Design review of a minibinder against a Ligilactobacillus Ser/Thr phosphatase family protein

Target sequence: MYRKIALISDIHGNMTAFQAVCDDLKKQKINEVWFLGDMFSPGPGALEQWKLFKSLEPSVCVRGNWDDLLVNGYKGRLSLEKPSRVFFSRLAEFIGMQLGSAIIDEIEHWPLHQLIDVNNLRFSCAHNLPFHNFGQKLYPTSSQTTFDEVLKDTKADVALYAHVHHPLMRYTTSEQLVINPGSVGEPFCDWPELHDDLRAEYCILECDEQGMPQVSFRKVSYDRQQEIKRAEKAGLPYLDLYSDQLYLGIVHTHDHDLLEKINEERGYLKDVLKYIEKLK

Starting binder: MLKEEVEEKLASQGIIASLVEEENGRKRFELRGVGKLPTDDELFELMRILVKEAERRGFTEEEVEELYSNLNRVIQAMAEKANDDYFDLY

Structure prediction before any mutation:
Amino acid sequence: MYRKIALISDIHGNMTAFQAVCDDLKKQKINEVWFLGDMFSPGPGALEQWKLFKSLEPSVCVRGNWDDLLVNGYKGRLSLEKPSRVFFSRLAEFIGMQLGSAIIDEIEHWPLHQLIDVNNLRFSCAHNLPFHNFGQKLYPTSSQTTFDEVLKDTKADVALYAHVHHPLMRYTTSEQLVINPGSVGEPFCDWPELHDDLRAEYCILECDEQGMPQVSFRKVSYDRQQEIKRAEKAGLPYLDLYSDQLYLGIVHTHDHDLLEKINEERGYLKDVLKYIEKLK
Amino acid sequence: MLKEEVEEKLASQGIIASLVEEENGRKRFELRGVGKLPTDDELFELMRILVKEAERRGFTEEEVEELYSNLNRVIQAMAEKANDDYFDLY
């Protein structure tokens, strides 16, 4: 049976990019959606983004590492010794308070990994690896040996992953097909002539009964000025850091000196401490 | 019970595991993090050891997926206790 599947991931709270992708799904006449994780943060998308997502009726939802950070930050489970944890906790408070505990609990119960059969092929769906949703081994430039080693245990014909925010299609040495759709909200491009190409990314899988899926990688333009206006209107914490991501592709998540300064000067550490106290 | 050599190998890499069989016949490993945070290569070794043992014990695919989620949660807790940023880089 022919199936046309949109593979989407790493929205990271970029509601404008996500809306543009949803509009493109309609133009491509796609009714089946698989989601590979990282729904929220650092962008301002919250309840409106969730409602749009649910309207797509995704048949696969797997949990990414930023989904865990949202859940754990909302529930006061993150240590605050590092500036990055204050950053994650402040964003988790901001987003989680808008979503409410029922949505947070739903996300906490997303599986880490799903196996899906489409006709005669088995697909592995994970944010990164079946056994953990983090790590750096599946960067696009990693060696063939690394991809062979870390994917040999997936027990699938096609391995779908995300996490590194870069489209990828390759084979393992055993000819397992590996696909990454890229990031809807937070694409990365280090090639010098294309560093400004921060368009929303997703891919289309066209599956029939004859062979491997046909794969189309999409790049969808969206209005970054509209997204910044959403962030301003929402009162997004760390707005200037989000602006750097949207316009320059610069991520500050682990700039501990910068985050420590911002956390103190803007009162975000105090906000997080007050929020955690209310959870008691 | 796990084989003694499996338990020793897991413990050397910071994980204590025991088999739990629930009243309805569902199986799971109860996992606890001890000692230092495993490296990436040690994490792959841990996963393979646990999955191989789960297969020997007749875990269903659902039970293996739960094992993945449980191991991930334990490792994240260990990373949090060690103040390690490794698991949240993207």

All structures and binding effects described here were predicted by computation, and none was measured in a laboratory.

Trial 1 combined E55K, E65A and D88I. Of this variant and the parent sequence (the best design so far, here the starting binder), the parent was predicted to bind better. In the binder's second helix, E55K removed a salt bridge to target K155, and in the third, E65A removed packing against target H113. In the C-terminal tail, D88I traded a salt bridge to target R85 and a backbone hydrogen bond to target H254 for added nonpolar contact with target L69. The cost could not be assigned to any one change.

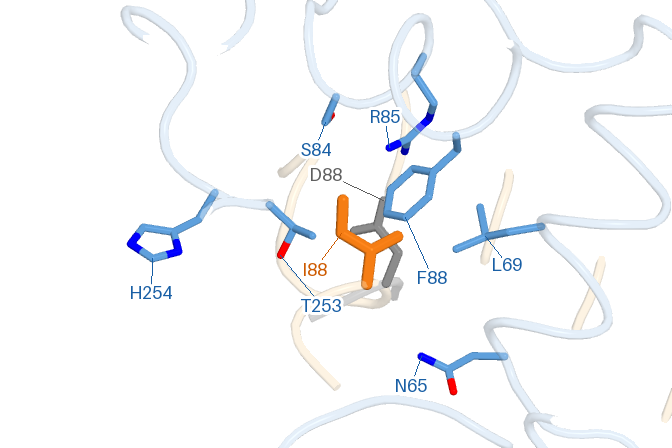
D88I near target L69, R85, F88 and H254, with the old side chain in gray, the new one in orange and target residues in blue. Each close-up shows one of several predicted models, with close polar atoms joined by dashes; some don't hold up in repeat predictions, and the text doesn't count them.

Trial 2 made R48M in the second helix, and predicted binding was weaker. The arginine had formed a salt bridge with target D153 and a hydrogen bond to the backbone of target E149, whereas methionine only grazed D153. Those polar contacts apparently outweighed any repulsion between the arginine and nearby target K152.

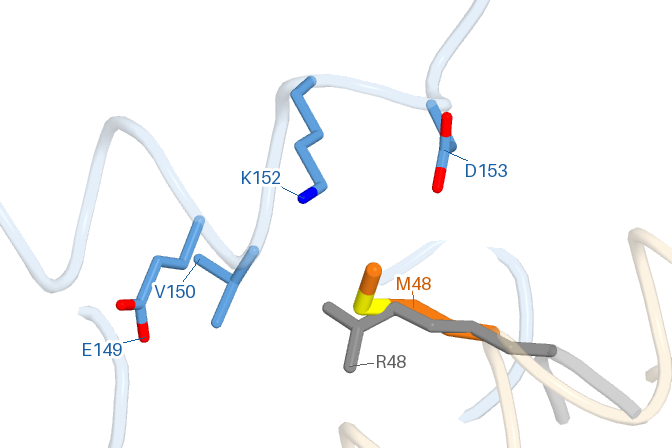
R48M beside target E149, V150, K152 and D153.

Trial 3 combined L43A, N72Y and Q76Y. The modelled interface was likely worse than that of the parent sequence, and the variant could not be placed on the target with confidence. Binder L43 had rested on target F134, while binder N72 and Q76, in the third helix, had hydrogen-bonded to target N133, with Q76 also bonding to target D68. Bulky rings may have crowded this polar patch, or the alanine may have left a gap, but the uncertain structure could not settle the cause.

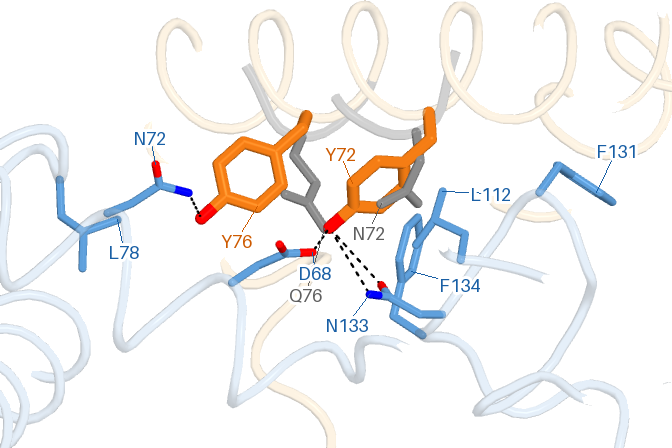
N72Y and Q76Y near target D68, L112, N133 and F134.

Trial 4 made E80I in the third helix. Neither the variant nor the parent sequence emerged as the better predicted binder. The glutamate had formed a salt bridge with target R85 and a hydrogen bond to the backbone of target S79. Isoleucine instead lay against target N72, R77 and L78 and reached R85 through its backbone, so packing seemed able to stand in for the charge. The parent was retained.

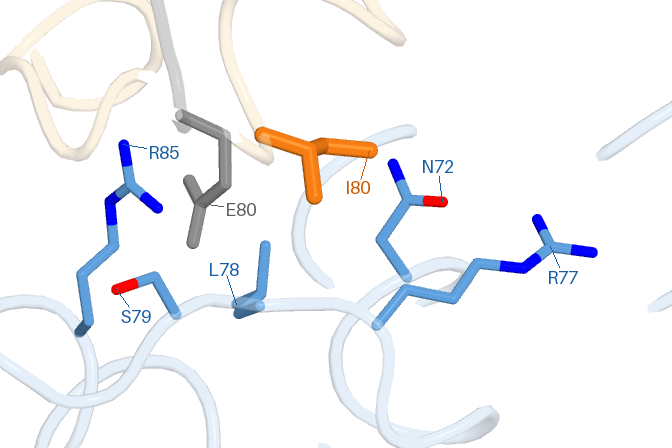
E80I among target N72, R77, L78, S79 and R85.

Trial 5 made S69Q, also in the third helix, and expected binding was about the same. The serine's hydrogen bond to target R63 disappeared, and the longer glutamine only brushed target P111 and L112. That bond therefore seemed dispensable, though the substitution offered no reason to keep it.

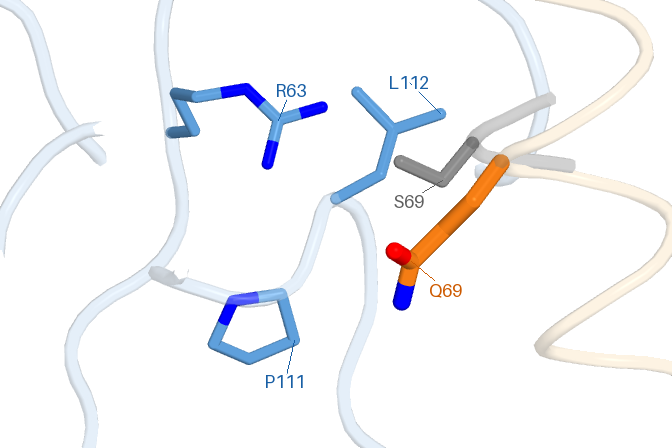
S69Q near target R63, P111 and L112.

Trial 6 made M47F in the second helix, giving a modelled interface roughly equal to that of the parent sequence. Methionine had touched target F131 and D153, and phenylalanine kept only the contact with F131. Either nonpolar side chain appeared adequate to cover that ring, and the methionine stayed.

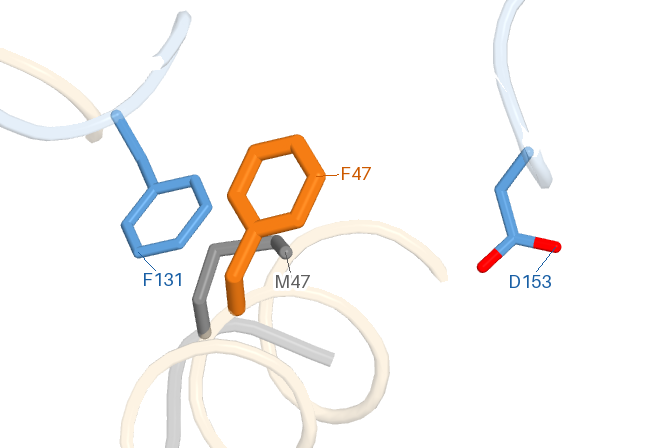
M47F beside target F131 and D153.

Trial 7 made L89E in the tail. The predictions did not separate it from the parent sequence, which stood. Leucine had leaned on target Q136 and H254. Glutamate left H254 and hydrogen-bonded to target H163 and the backbone of target G135, while its own backbone bonded to target N65 and W66. The site thus accepted an acid, although the new bonds may only have offset lost contacts, including those of binder L43 and N72 with target F134.

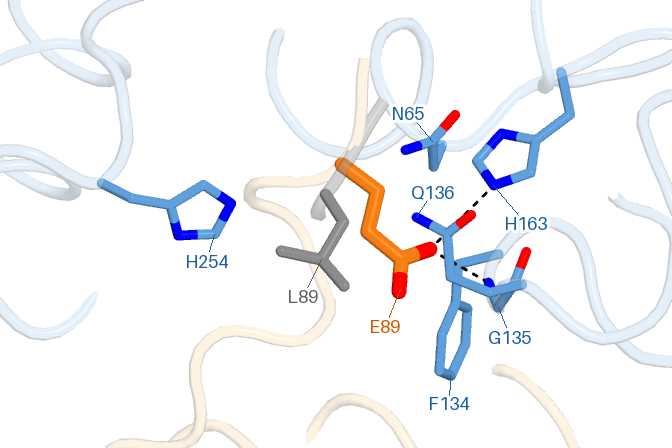
L89E near target N65, G135, Q136, H163 and H254.

Trial 8 made D40E in the second helix, and predicted binding was stronger. Aspartate had scarcely reached target K137, whereas glutamate, with the same charge and an extra methylene, packed against it. Better reach toward the lysine was the likely benefit, even though binder N72 and I75 lost contact with target F134. This variant became the parent sequence.

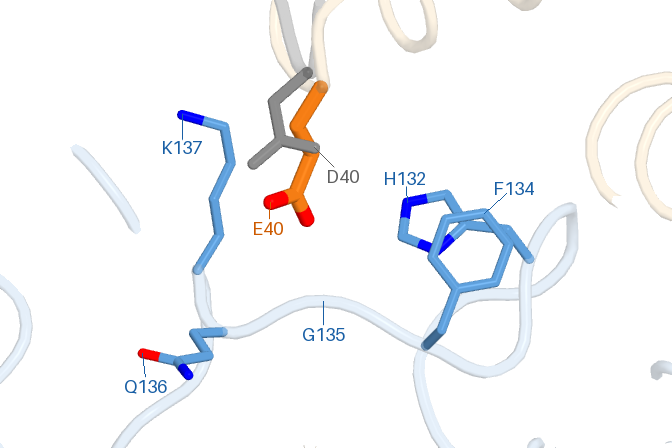
D40E near target H132, F134 and K137.

Trial 9 combined F87Y, D88I and L89D in the tail. The modelled interface was likely better than that of the parent sequence. Binder Y87 kept the old contacts with target N65 and F134 and added packing on target L69. Binder I88 gave up a hydrogen bond to target S84 and the salt bridge to target R85, but also gained L69 while staying against target F88. Binder D89 exchanged leucine's contacts with target Q136 and H254 for hydrogen bonds to target N65, H163 and the backbone of G135.

The tail plausibly benefited from presenting nonpolar surface to the target's L69 and F88 and an acid to the hydrogen-bond donors nearby. No change could be credited alone, since D88I had also appeared in the weaker variant of trial 1 and a different acid at position 89 had been neutral. All three were carried forward.

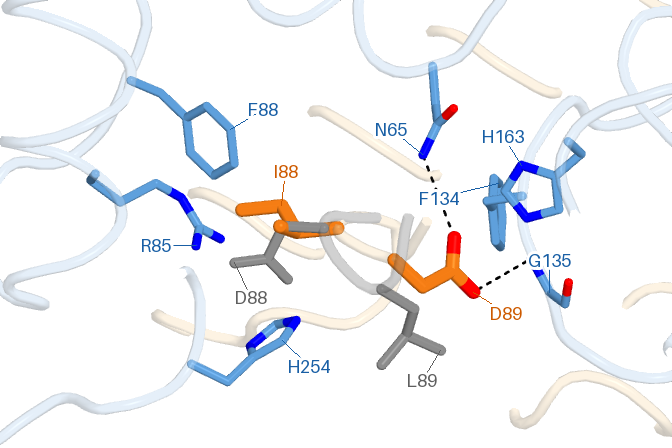
D88I and L89D among target N65, R85, F88, G135 and H163.

Trial 10 combined F44Y, E80W and N83H. Of the two designs, the parent sequence was by far the better predicted binder. In the second helix, binder F44 had nestled among target L129, F131, K137 and V150. Tyrosine lost L129 and K137 and bonded to the backbone of target E149, while binder R48 lost its own bond there. Binder W80 gave up the polar contacts with target S79 and R85, and binder H83, in the tail, lost a hydrogen bond to target E81. A hydroxyl in a largely nonpolar pocket was a plausible liability, but the bulky tryptophan or the histidine could also have contributed.

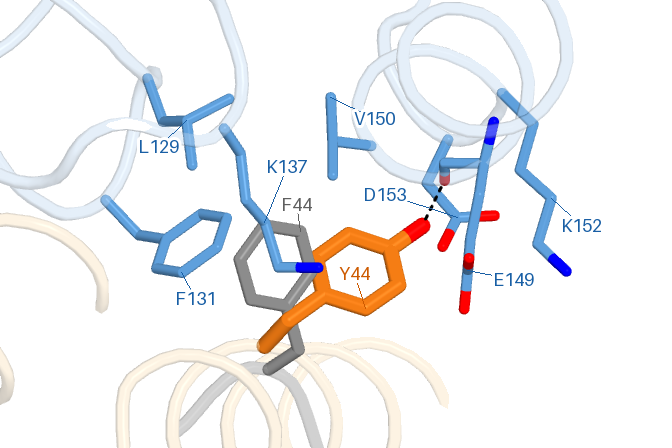
F44Y among target L129, F131, K137, E149 and V150.

Trial 11 made N72D in the third helix, and binding was predicted to weaken. Asparagine had hydrogen-bonded to target D68 and N133. Aspartate still touched target L112 and H132, but lost those bonds and set a negative charge beside D68. Because the two side chains were nearly identical in shape, repulsion and the missing amide donor were the likely causes.

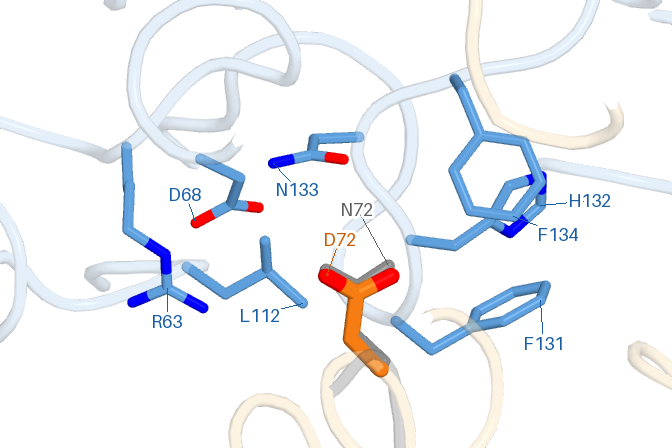
N72D near target D68, L112, H132 and N133.

Trial 12 made E80D, and the computed interface was about as good as that of the parent sequence. The shorter acid preserved the salt bridge to target R85, the bond to the backbone of target S79 and the packing on target L78. Side-chain length seemed to matter little between these acids, and the glutamate was kept.

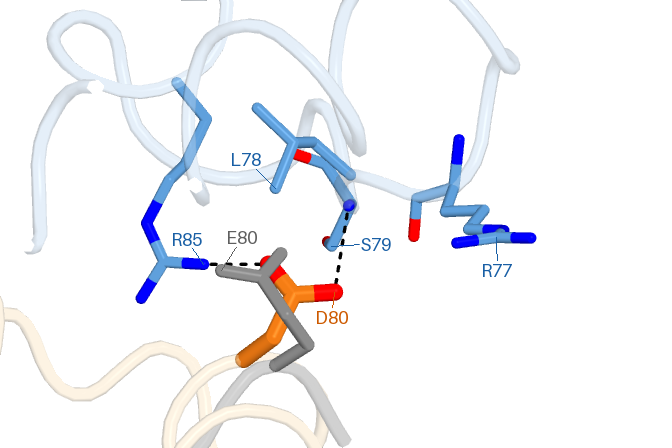
E80D beside target L78, S79 and R85.

Trial 13 combined F44Y, A79V and D84S. Between this variant and the parent sequence, the predictions favored the parent. Binder position 79, in the third helix, remained at the fringe of target R85, and position 84, in the tail, kept its backbone bond to that residue. Binder Y44 again left target L129 and K137, this time bonding to the backbones of target E149 and V150, and binder R48 again lost its bond to E149. The repetition made F44Y the main suspect, although it was never tested alone.

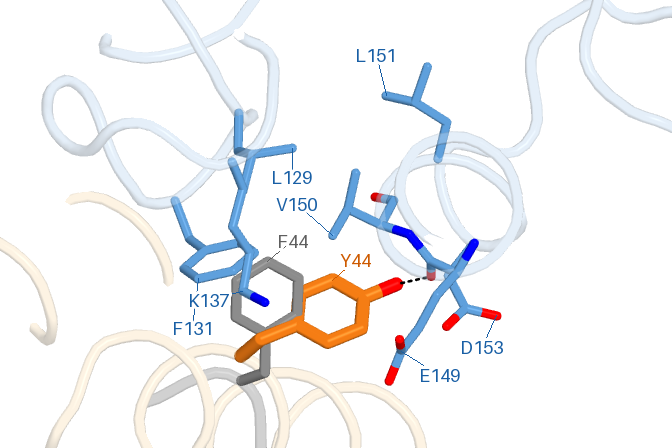
F44Y near target L129, F131, K137, E149 and V150.

Trial 14 made Y86I in the tail, and expected binding was stronger. Both side chains packed against target F134, so the direct contacts did not explain the gain. Elsewhere, binder F44 gained contact with target H132 and binder D85 with target K82, while binder Q76 lost its bond to target N133. The smaller, branched residue may have let the binder settle differently. This variant became the parent sequence.

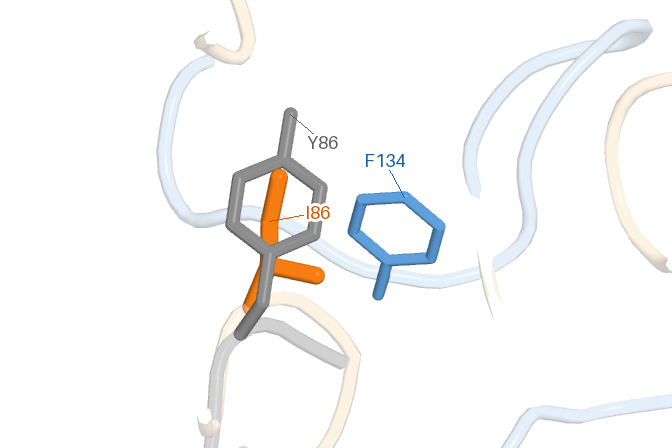
Y86I beside target F134.

Trial 15 made L43M in the second helix, leaving the modelled interface about level with that of the parent sequence. Leucine had touched target H132 and F134, and methionine kept only F134. A nonpolar side chain of similar size appeared sufficient, and the leucine was retained.

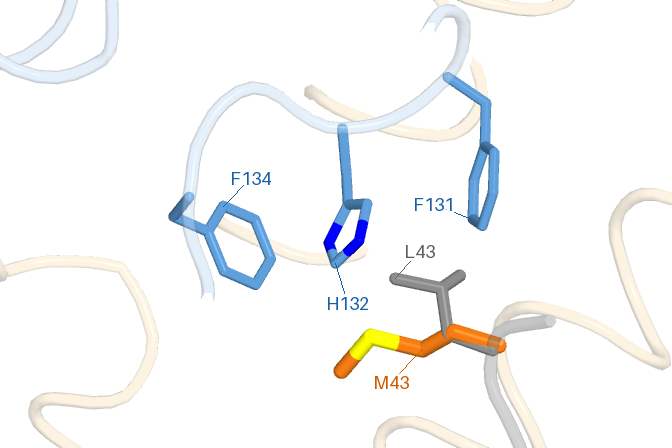
L43M near target F131, H132 and F134.

Trial 16 made K3R in a loop at the binder's N-terminus. Neither sequence was predicted to bind better than the other. Lysine and arginine both lacked any lasting contact with the target, consistent with a position outside the interface, and the parent sequence stood.

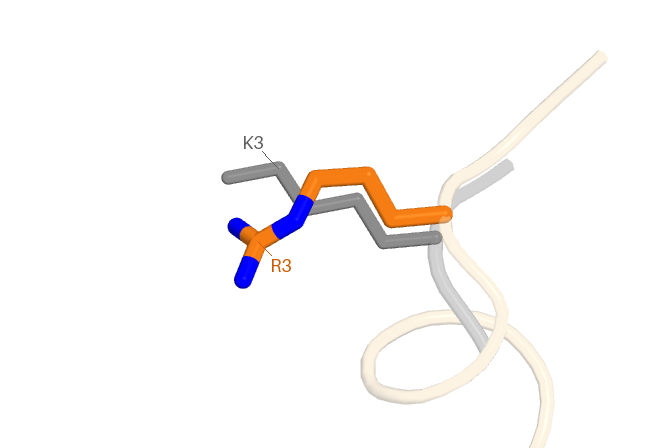
K3R, with no target residue close enough to be drawn.

The best design overall came from trial 14 and carried D40E, Y86I, F87Y, D88I and L89D. It was predicted to bind far better than the starting binder, and its interface was modelled with confidence.

Final binder: MLKEEVEEKLASQGIIASLVEEENGRKRFELRGVGKLPTEDELFELMRILVKEAERRGFTEEEVEELYSNLNRVIQAMAEKANDDIYIDY

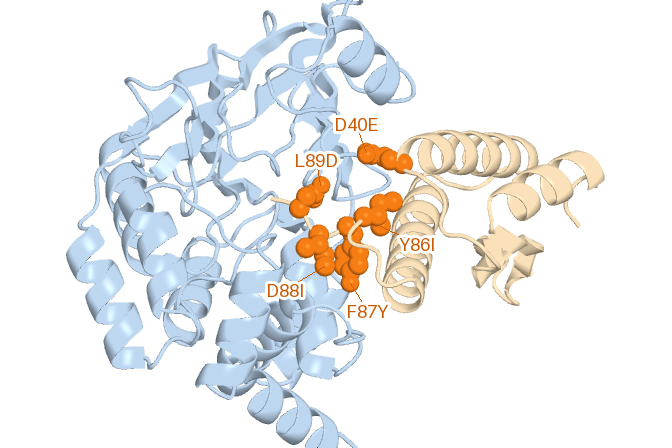
The whole final complex, with the target in pale blue, the binder in pale orange and side chains that differ from the start as orange spheres.

Overall, the predictions favored a binder that engaged this target with two helices and a tail. In the second helix, they favored glutamate at position 40 to reach target K137, arginine at 48 for target E149 and D153, and nonpolar residues at 43, 44 and 47 over the target surface around F131 and F134. In the third helix, they favored neutral amides beside target D68, clearly at binder position 72 and more tentatively at 76. Binder positions 69 and 80 were more forgiving.

In the tail, the predictions favored isoleucine at 86 against target F134 and, as a set, tyrosine at 87 and isoleucine at 88 against target L69 with aspartate at 89 bonding to target N65, G135 and H163. Binder Y90, never varied, lay against target Y139, H163 and F188. The clearest things to avoid were an acid at binder position 72 and the loss of R48's polar contacts. Tyrosine at 44, 72 or 76, tryptophan at 80 and removal of the acids at 55 and 65 also warranted caution, though each was seen only alongside other changes in variants predicted to bind less well.